# Fitting an antibody to a positively charged patch on a transposase

Arginine and lysine are awkward things to grip. Their side chains are long and flexible, and their charged tips are comfortable in water, so a binder that covers them must replace the interactions it takes away. This site on a transposase mixes several of them with neutral polar and hydrophobic residues, spread over helices and loops.

Target sequence: MNHQHQDERFRIREAMDRLLAGQATTSNGSLTVVALAVEAGVHRMALQRRHADLKNEFYERVRNETQQIPETERRLRETVTKLRKTLANKEAELEELRQRVTLLTLAGAVLTQKKDPTPEPPPAPDNVVPFRPSSC

Starting antibody Fv: VH: EVQLQESGAELMKPGASVKISCKATGYIFTYDALEWIKQRPGHSLEWIGEIEPEDGTAYYNEKVKGKVTFTADASSNTAYMQLSSLTSEDSAVYYCARLDGDGDYWGQGTTLTVSS VL: DIELTQSPATLSVTPGDSVSLSCRASQSVYDDLHWYQQKSHESPRLLIKYADELASGIPSRFSGSGSGTDFTLSINSVETEDFGVYFCQQDYGYELTFGGGTKLDIK

Here is the predicted structure of the unmutated complex.
Amino acid sequence: MNHQHQDERFRIREAMDRLLAGQATTSNGSLTVVALAVEAGVHRMALQRRHADLKNEFYERVRNETQQIPETERRLRETVTKLRKTLANKEAELEELRQRVTLLTLAGAVLTQKKDPTPEPPPAPDNVVPFRPSSC
Amino acid sequence: EVQLQESGAELMKPGASVKISCKATGYIFTYDALEWIKQRPGHSLEWIGEIEPEDGTAYYNEKVKGKVTFTADASSNTAYMQLSSLTSEDSAVYYCARLDGDGDYWGQGTTLTVSS
Amino acid sequence: DIELTQSPATLSVTPGDSVSLSCRASQSVYDDLHWYQQKSHESPRLLIKYADELASGIPSRFSGSGSGTDFTLSINSVETEDFGVYFCQQDYGYELTFGGGTKLDIK
């Protein structure tokens, strides 16, 4: 095991301790492998394959500590997890809608662009140009 | 004994949608990500993406963005891959897989045929 | 994307021969490279993990070497059950990628 892998294992263990203590620094504080990867600064596949034993240890610690937490705190943690998923889904929907608005705006600009000045227009108006409305 | 059992073969028309399932047994379903992998006849393996069943986080290959949606149902230990707007390019075998540090576990593959 | 290029595309050998299969990455993947075997109408089977670690249940005639960008799968004394297609796969990048495969055929 090379030095980089030993450093990763150390960071994962420290991140695990921070998350379980409610002391997240770089992640959203969820007790999930996604948050653990972010908190530890490691690639997700490093947790999934190379350090799978630490991933399994993390989830076992989460399960054990959740059973020892008062019911109201457990319910709140579950609610936070559900809300974070809902937020991520809504953010993805917003990004999709923003892209659609951009595409429609671009399409509208293309459709209306025929009346705009050309790179080399004549200086005098030779033809009647449709007058744009003063209000939109 | 870890097992991944995929849904049966599908014959679909262009433009349709299909949902392929992957039922996991023999391990704690929410502890491991599941990979989805495509193989067209005579071609190599192509990673489609993965889902983390614990929180539903999904990662997609950029080439399939907008075509594929992953979901997981922890109550049934089943992951799903939905393919939309099917074309003949989607005709392939689709695998679900658990790529683990101790060993890999692969489903048997789901053959999808898209033909007019 | 990290592109994996396998060579040769096809390798024809007689059982008992020793062979080496090459996989080259477009950028360093360190030791995050794995080798798979796929027989006709079967799911892939992991042979070598992390460039040189033999997967569980895989015969010792298989071995892997390399790091960074150049990787080799070696089969010492090919057996009839070894014919099929061999793929390399990396998971250093955000997206997992596979090589194009090397088909090992009976001569």
């Amino acid at each position: 095991m090379n030095h980089q892998h030993q450093d990763e294992r150390f960071r994962i263990r420290e991140a695990m301790d921070r998350l379980l203590a409610g002391q997240a620094t770089t992640s959203n504080g969820s007790l999930t492998v996604v948050a653990l990867a972010v908190e530890a600064g490691v690639h997700r596949m490093a947790l999934q394959r190379r350090h799978a034993d630490l991933k399994n240890e993390f989830y076992e610690r989460v399960r054990n500590e959740t059973q020892q937490i008062p019911e109201t705190e457990r319910r709140l943690r579950e609610t936070v997890t559900k809300l974070r998923k809902t937020l991520a889904n809504k953010e993805a929907e917003l990004e999709e809608l923003r892209q659609r608005v951009t595409l429609l705006t671009l399409a509208g600009a293309v459709l209306t662009q025929k009346k705009d000045p050309t790179p080399e227009p004549p200086p005098a108006p030779d033809n009647v140009v449709p007058f744009r409305p003063s209000s939109c | 004994e870890v097992q991944l059992q995929e849904s049966g073969a599908e014959l679909m028309k262009p433009g349709a949608s299909v949902k392929i399932s992957c039922k996991a047994t023999g391990y704690i379903f929410t502890y491991d990500a599941l990979e989805w992998i495509k193989q067209r006849p005579g071609h190599s393996l192509e990673w489609i993406g993965e889902i983390e069943p614990e929180d539903g986080t999904a990662y997609y290959n950029e080439k399939v963005k907008g075509k594929v949606t992953f979901t997981a149902d922890a109550s049934s230990n089943t992951a799903y891959m939905q393919l939309s707007s099917l074309t003949s390019e989607d005709s392939a075998v689709y695998y679900c897989a658990r790529l683990d540090g101790d060993g890999d576990y692969w489903g048997q593959g789901t053959t999808l045929t898209v033909s007019s | 994307d990290i592109e994996l290029t396998q060579s040769p595309a096809t390798l024809s050998v007689t059982p008992g021969d020793s062979v080496s299969l090459s996989c080259r990455a477009s950028q360093s993947v360190y030791d995050d490279l794995h080798w798979y075997q796929q027989k006709s109408h079967e799911s892939p089977r992991l042979l070598i993990k992390y460039a040189d670690e033999l997967a569980s249940g895989i015969p010792s005639r298989f071995s892997g070497s390399g790091s960074g960008t150049d990787f080799t799968l070696s089969i010492n004394s090919v057996e009839t059950e070894d014919f099929g297609v061999y793929f390399c796969q990396q998971d250093y990048g955000y997206e997992l990628t596979f090589g194009g495969g090397t088909k090992l055929d009976i001569k």

All structures and outcomes here come from comparing computer predictions, not from measurements. Antibody residues carry HC or LC, for heavy or light chain, and unprefixed residues belong to the target. Numbering is sequential along each chain.

## 1. LC H34→W and LC D91→Q

Set LC H34→W with LC D91→Q against the starting design, and predicted binding favors the start by a wide margin. Both original residues engage R49, LC H34 through a hydrogen bond and LC D91 through a salt bridge. The mutant cannot be placed reliably on the target. Added bulk and lost charge may each spoil the arginine's pocket.

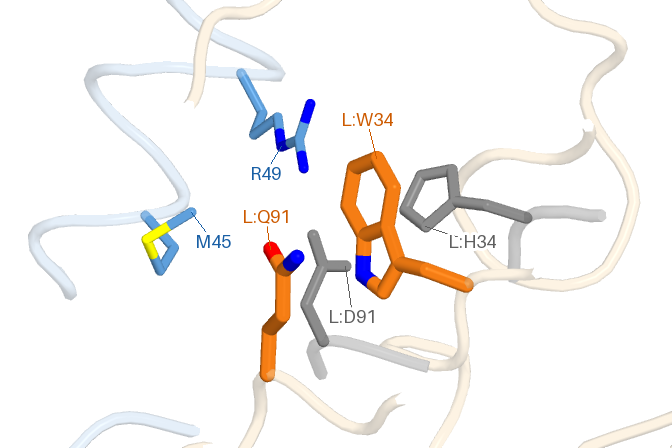
LC H34→W and LC D91→Q near M45 and R49, with old side chains gray, new ones orange and target residues blue. In every panel, a dashed line is a polar contact in that particular model; some don't hold up in repeat predictions, and the text doesn't count them.

## 2. HC E52→Q

In the HC E52→Q mutant, the modelled hold on the target is stronger, making it the running best. Glutamate and glutamine both rest against V34, but nearby HC E54 now reaches T32 and hydrogen-bonds to the V33 backbone. Removing a charge may help this acidic CDR-H2 loop settle, although HC D55 slips off T32.

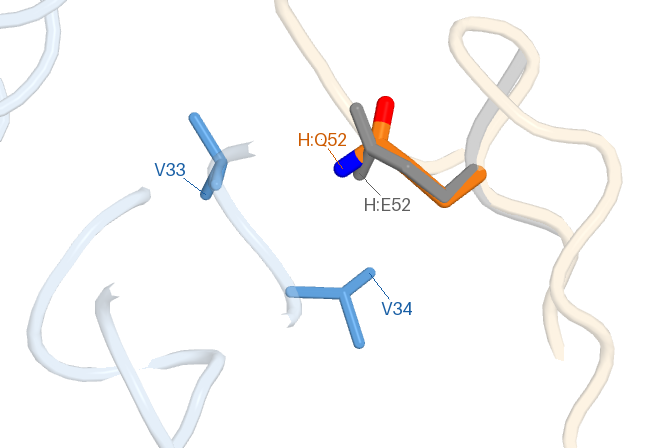
HC E52→Q beside V33 and V34, with the old binder overlaid on the new pose.

## 3. LC D31→Y

With LC D31→Y, predicted affinity falls sharply. The CDR-L1 aspartate forms a salt bridge with R50, whereas tyrosine only grazes N2. The lost charge pair is the likely cause, and the aspartate stays.

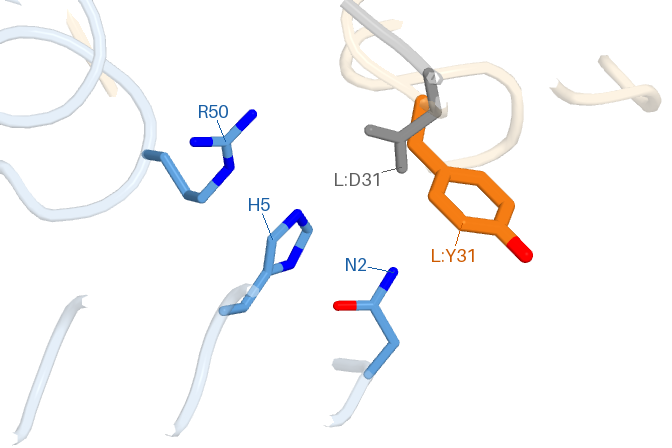
LC D31→Y with N2, H5 and R50.

## 4. HC A33→S and HC D100→T

After HC A33→S and HC D100→T, computed binding improves, and both edits carry forward. Serine keeps alanine's backbone hydrogen bond to Q48 and adds another through its hydroxyl. Threonine, like the aspartate before it, merely brushes Q48 and R49, but neighboring HC G101 gains a backbone-to-backbone bond with Q48. Better bonding to Q48 is a plausible explanation, though neither edit can claim the credit alone.

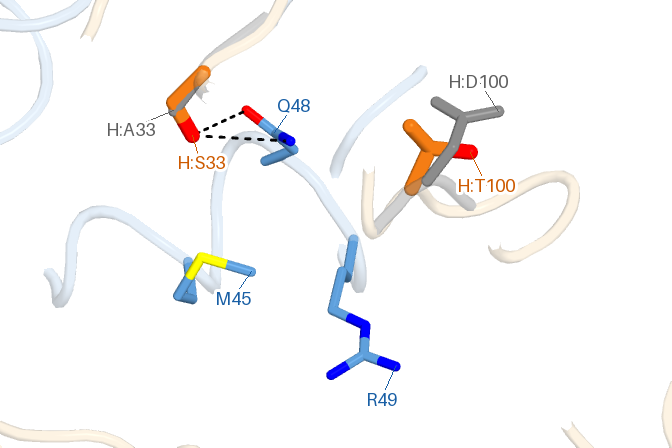
HC A33→S and HC D100→T with M45, Q48 and R49, the old binder overlaid on the new pose.

## 5. HC E54→L and LC Y92→L

HC E54→L with LC Y92→L versus the running best is a tie in predicted binding, so neither is kept. HC L54 still lies against T32 and Y59 but cannot make glutamate's hydrogen bonds. LC L92 gains a backbone bond to H43, which the tyrosine hardly touches. Gains and losses may cancel.

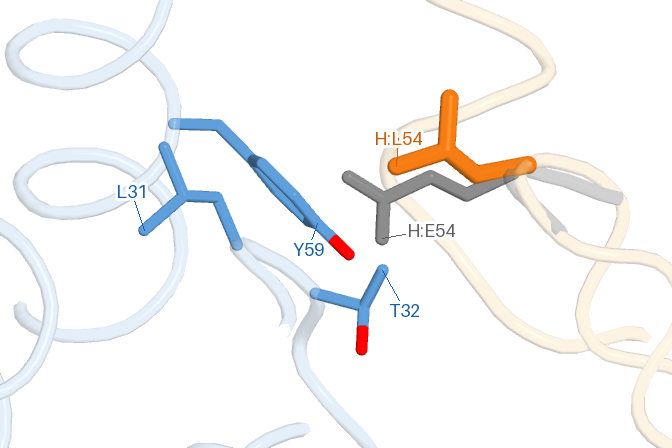
HC E54→L with target L31, T32 and Y59, the old binder overlaid on the new pose.

## 6. LC Y30→L

In the LC Y30→L mutant, the expected grip is essentially unchanged. Leucine nestles against Q4, which tyrosine only skims, but the closer contact appears to be worth little. The running best stands.

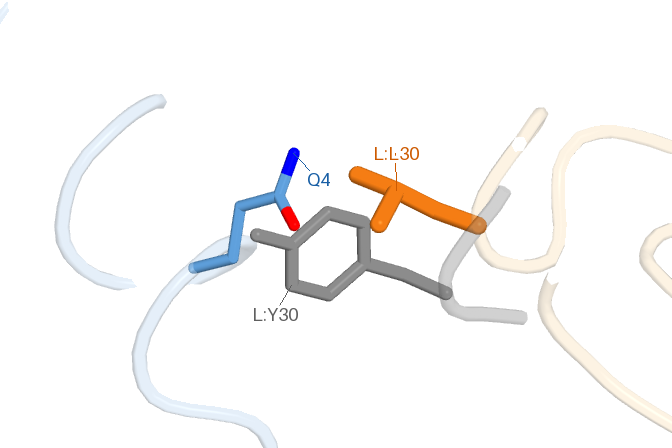
LC Y30→L beside Q4.

## 7. HC Y31→M and HC D55→Y

The binder takes on HC Y31→M and HC D55→Y, and its predicted affinity drops steeply. Methionine preserves the contacts with K55 and Y59 and adds N56, while the new tyrosine leans on T32, which the aspartate scarcely reaches. HC E54 loses its hydrogen bonds to V33 and Y59. Mutant 5 loses those too and still ties, so the contacts do not fully explain this drop.

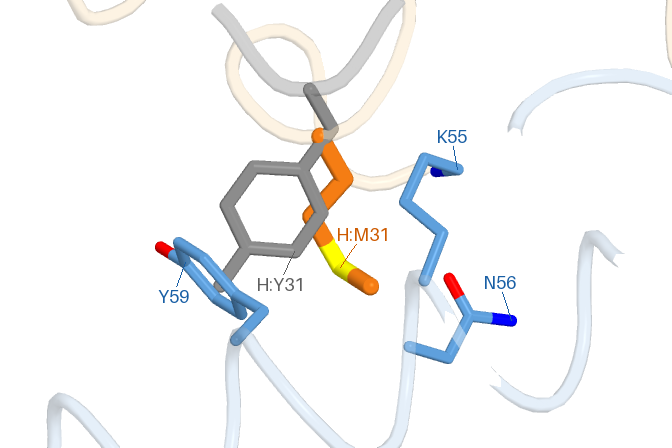
HC Y31→M with target K55, N56 and Y59.

## 8. HC D32→L and HC L99→P

Modelled binding deteriorates badly after HC D32→L and HC L99→P. In the running best, HC D32 pairs with K55, while HC L99 touches M45 and R49 and bonds to Q48 through its backbone. No dependable pose emerges for the mutant. Leucine cannot form a salt bridge, and proline restricts the backbone and removes its amide hydrogen, so either could be responsible.

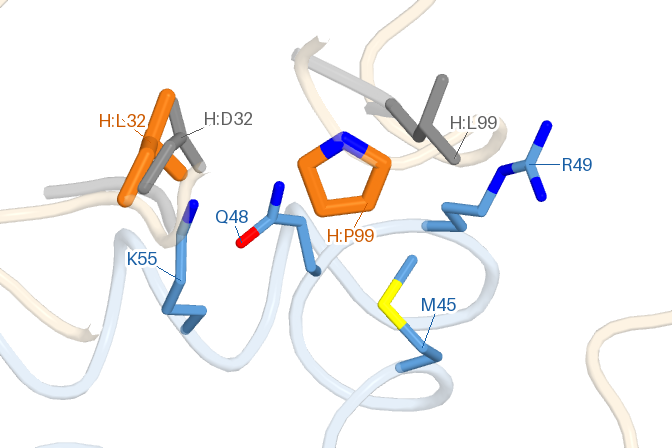
HC D32→L and HC L99→P laid onto the earlier pose, with M45, Q48, R49 and K55.

## 9. HC Y59→E and HC T100→D

Compare HC Y59→E plus HC T100→D with the running best, and the running best has a large predicted advantage. HC Y59 lies against R44, whereas glutamate finds no lasting partner. The restored HC D100 forms a salt bridge with K55, but HC Y31 loses its backbone bond to that lysine. Extra negative charge apparently does not guarantee a better fit, even on this basic surface.

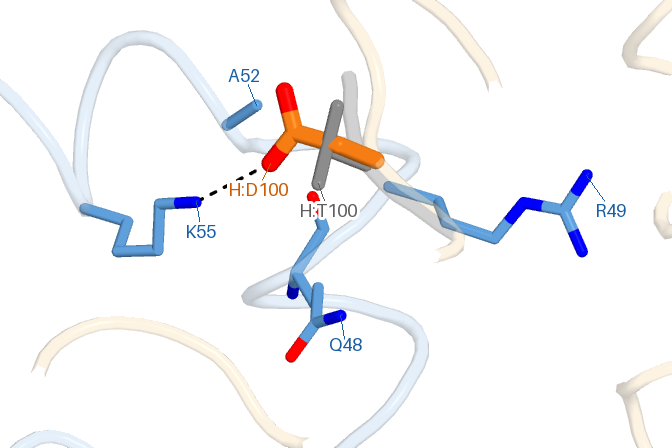
HC T100→D with Q48, R49, A52 and K55, the old binder overlaid on the new pose.

## 10. LC D91→E and LC G93→S

With LC D91→E and LC G93→S, the computed hold is about the same, and the pair is set aside. Glutamate maintains the R49 salt bridge while giving up contact with M45, and serine retains glycine's backbone bond to H43. Preserving these CDR-L3 interactions probably accounts for the tie.

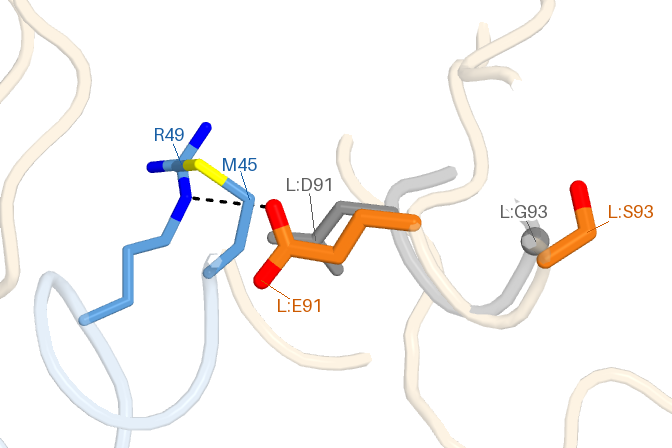
LC D91→E and LC G93→S with M45 and R49.

## 11. HC G101→L and LC Y30→F

HC G101→L and LC Y30→F go in together, and expected affinity falls. Leucine trades glycine's backbone bond with Q48 for contact with R49, while phenylalanine stays as marginal to Q4 as tyrosine. CDR-H3 may need glycine's flexibility here, though the pair does not isolate that effect.

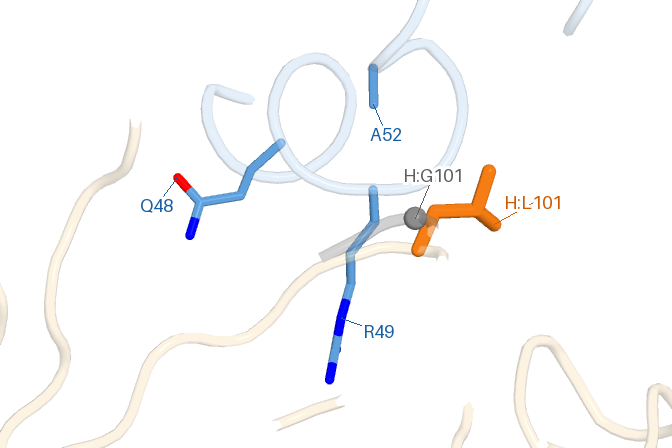
HC G101→L with Q48, R49 and A52.

## 12. LC Q89→K

After LC Q89→K, predicted binding is far worse. This framework glutamine hydrogen-bonds to R49, but lysine makes no stable target contact, and the pose shifts. Mutant 10 loses the same bond and ties, so the likelier problem is a positive charge placed near the arginine.

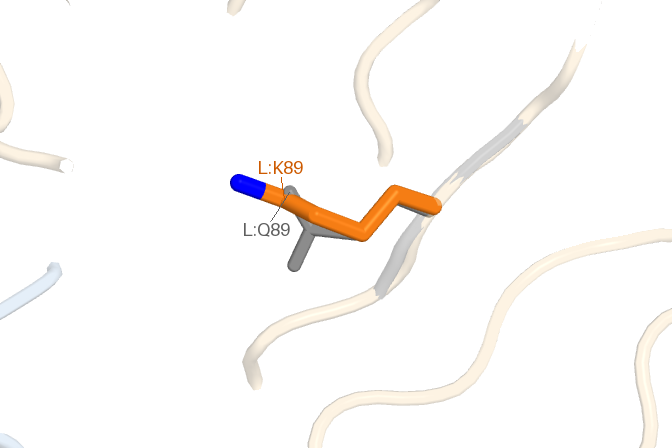
LC Q89→K, with the old binder overlaid on the new pose.

## 13. HC Y31→R and LC D91→E

HC Y31→R with LC D91→E versus the running best gives the mutant the predicted advantage, and both edits are kept. Arginine preserves tyrosine's backbone bond to K55 and its contact with Y59, despite sitting near positively charged R63. Glutamate holds on to R49 and M45 and adds a backbone bond to H43. That bond may help, but other contacts disappear and LC D91→E also features in a tie, leaving the source of the gain unclear.

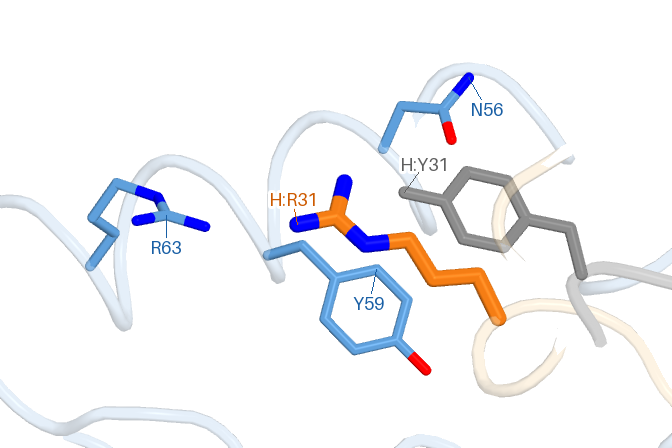
HC Y31→R with target N56, Y59 and R63.

## 14. HC L99→M

In the HC L99→M mutant, the modelled hold remains comparable. Methionine keeps the backbone bond to Q48 and adds contact with R49, to no evident benefit, so leucine stays.

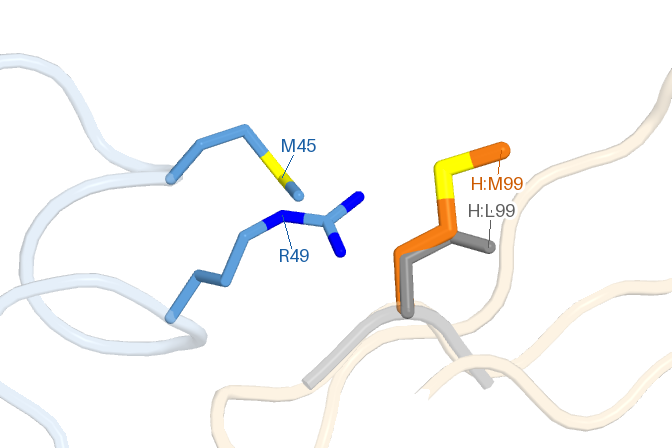
HC L99→M with M45 and R49.

## What this target wants

The overall best is mutant 13, predicted to bind far better than the start. It carries HC Y31→R, HC A33→S, HC E52→Q, HC D100→T and LC D91→E.

Final sequence: VH: EVQLQESGAELMKPGASVKISCKATGYIFTRDSLEWIKQRPGHSLEWIGEIQPEDGTAYYNEKVKGKVTFTADASSNTAYMQLSSLTSEDSAVYYCARLTGDGDYWGQGTTLTVSS VL: DIELTQSPATLSVTPGDSVSLSCRASQSVYDDLHWYQQKSHESPRLLIKYADELASGIPSRFSGSGSGTDFTLSINSVETEDFGVYFCQQEYGYELTFGGGTKLDIK

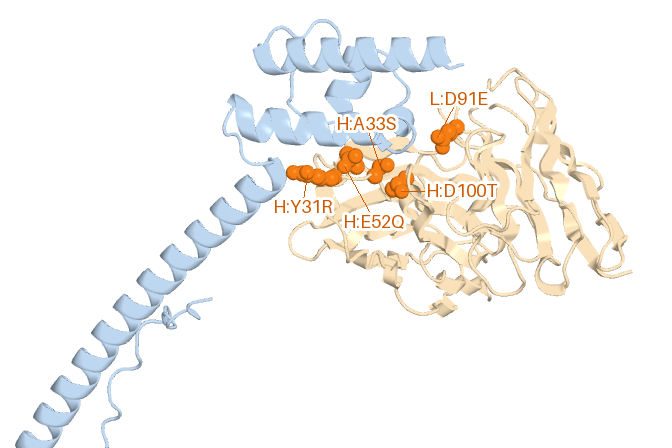
The final complex, with the target pale blue, the binder pale orange and side chains that differ from the start as orange spheres.

The predictions favor acids placed directly against the target's positive charges: LC D31 and LC D32 at R50, HC D104 and either acid at LC 91 for R49, HC E50 at R44, and HC D32 at K55. Aromatic residues flank these pairs, with LC H34, LC Y36 and LC Y50 around R49 and HC Y59 against R44.

Elsewhere, they favor neutral glutamine at HC 52 beside V34 and, as a pair, small polar residues at HC 33 and HC 100. Backbone hydrogen bonds to H43, R44, Q48 and K55 complete the interface, while LC 30 and HC 99 tolerate leucine and methionine, respectively.

The predictions discourage trading salt bridges for bulk or putting lysine beside R49. Paired edits also suggest avoiding a crowded R49 pocket, a stiffer CDR-H3, and acid added at the expense of aromatic packing.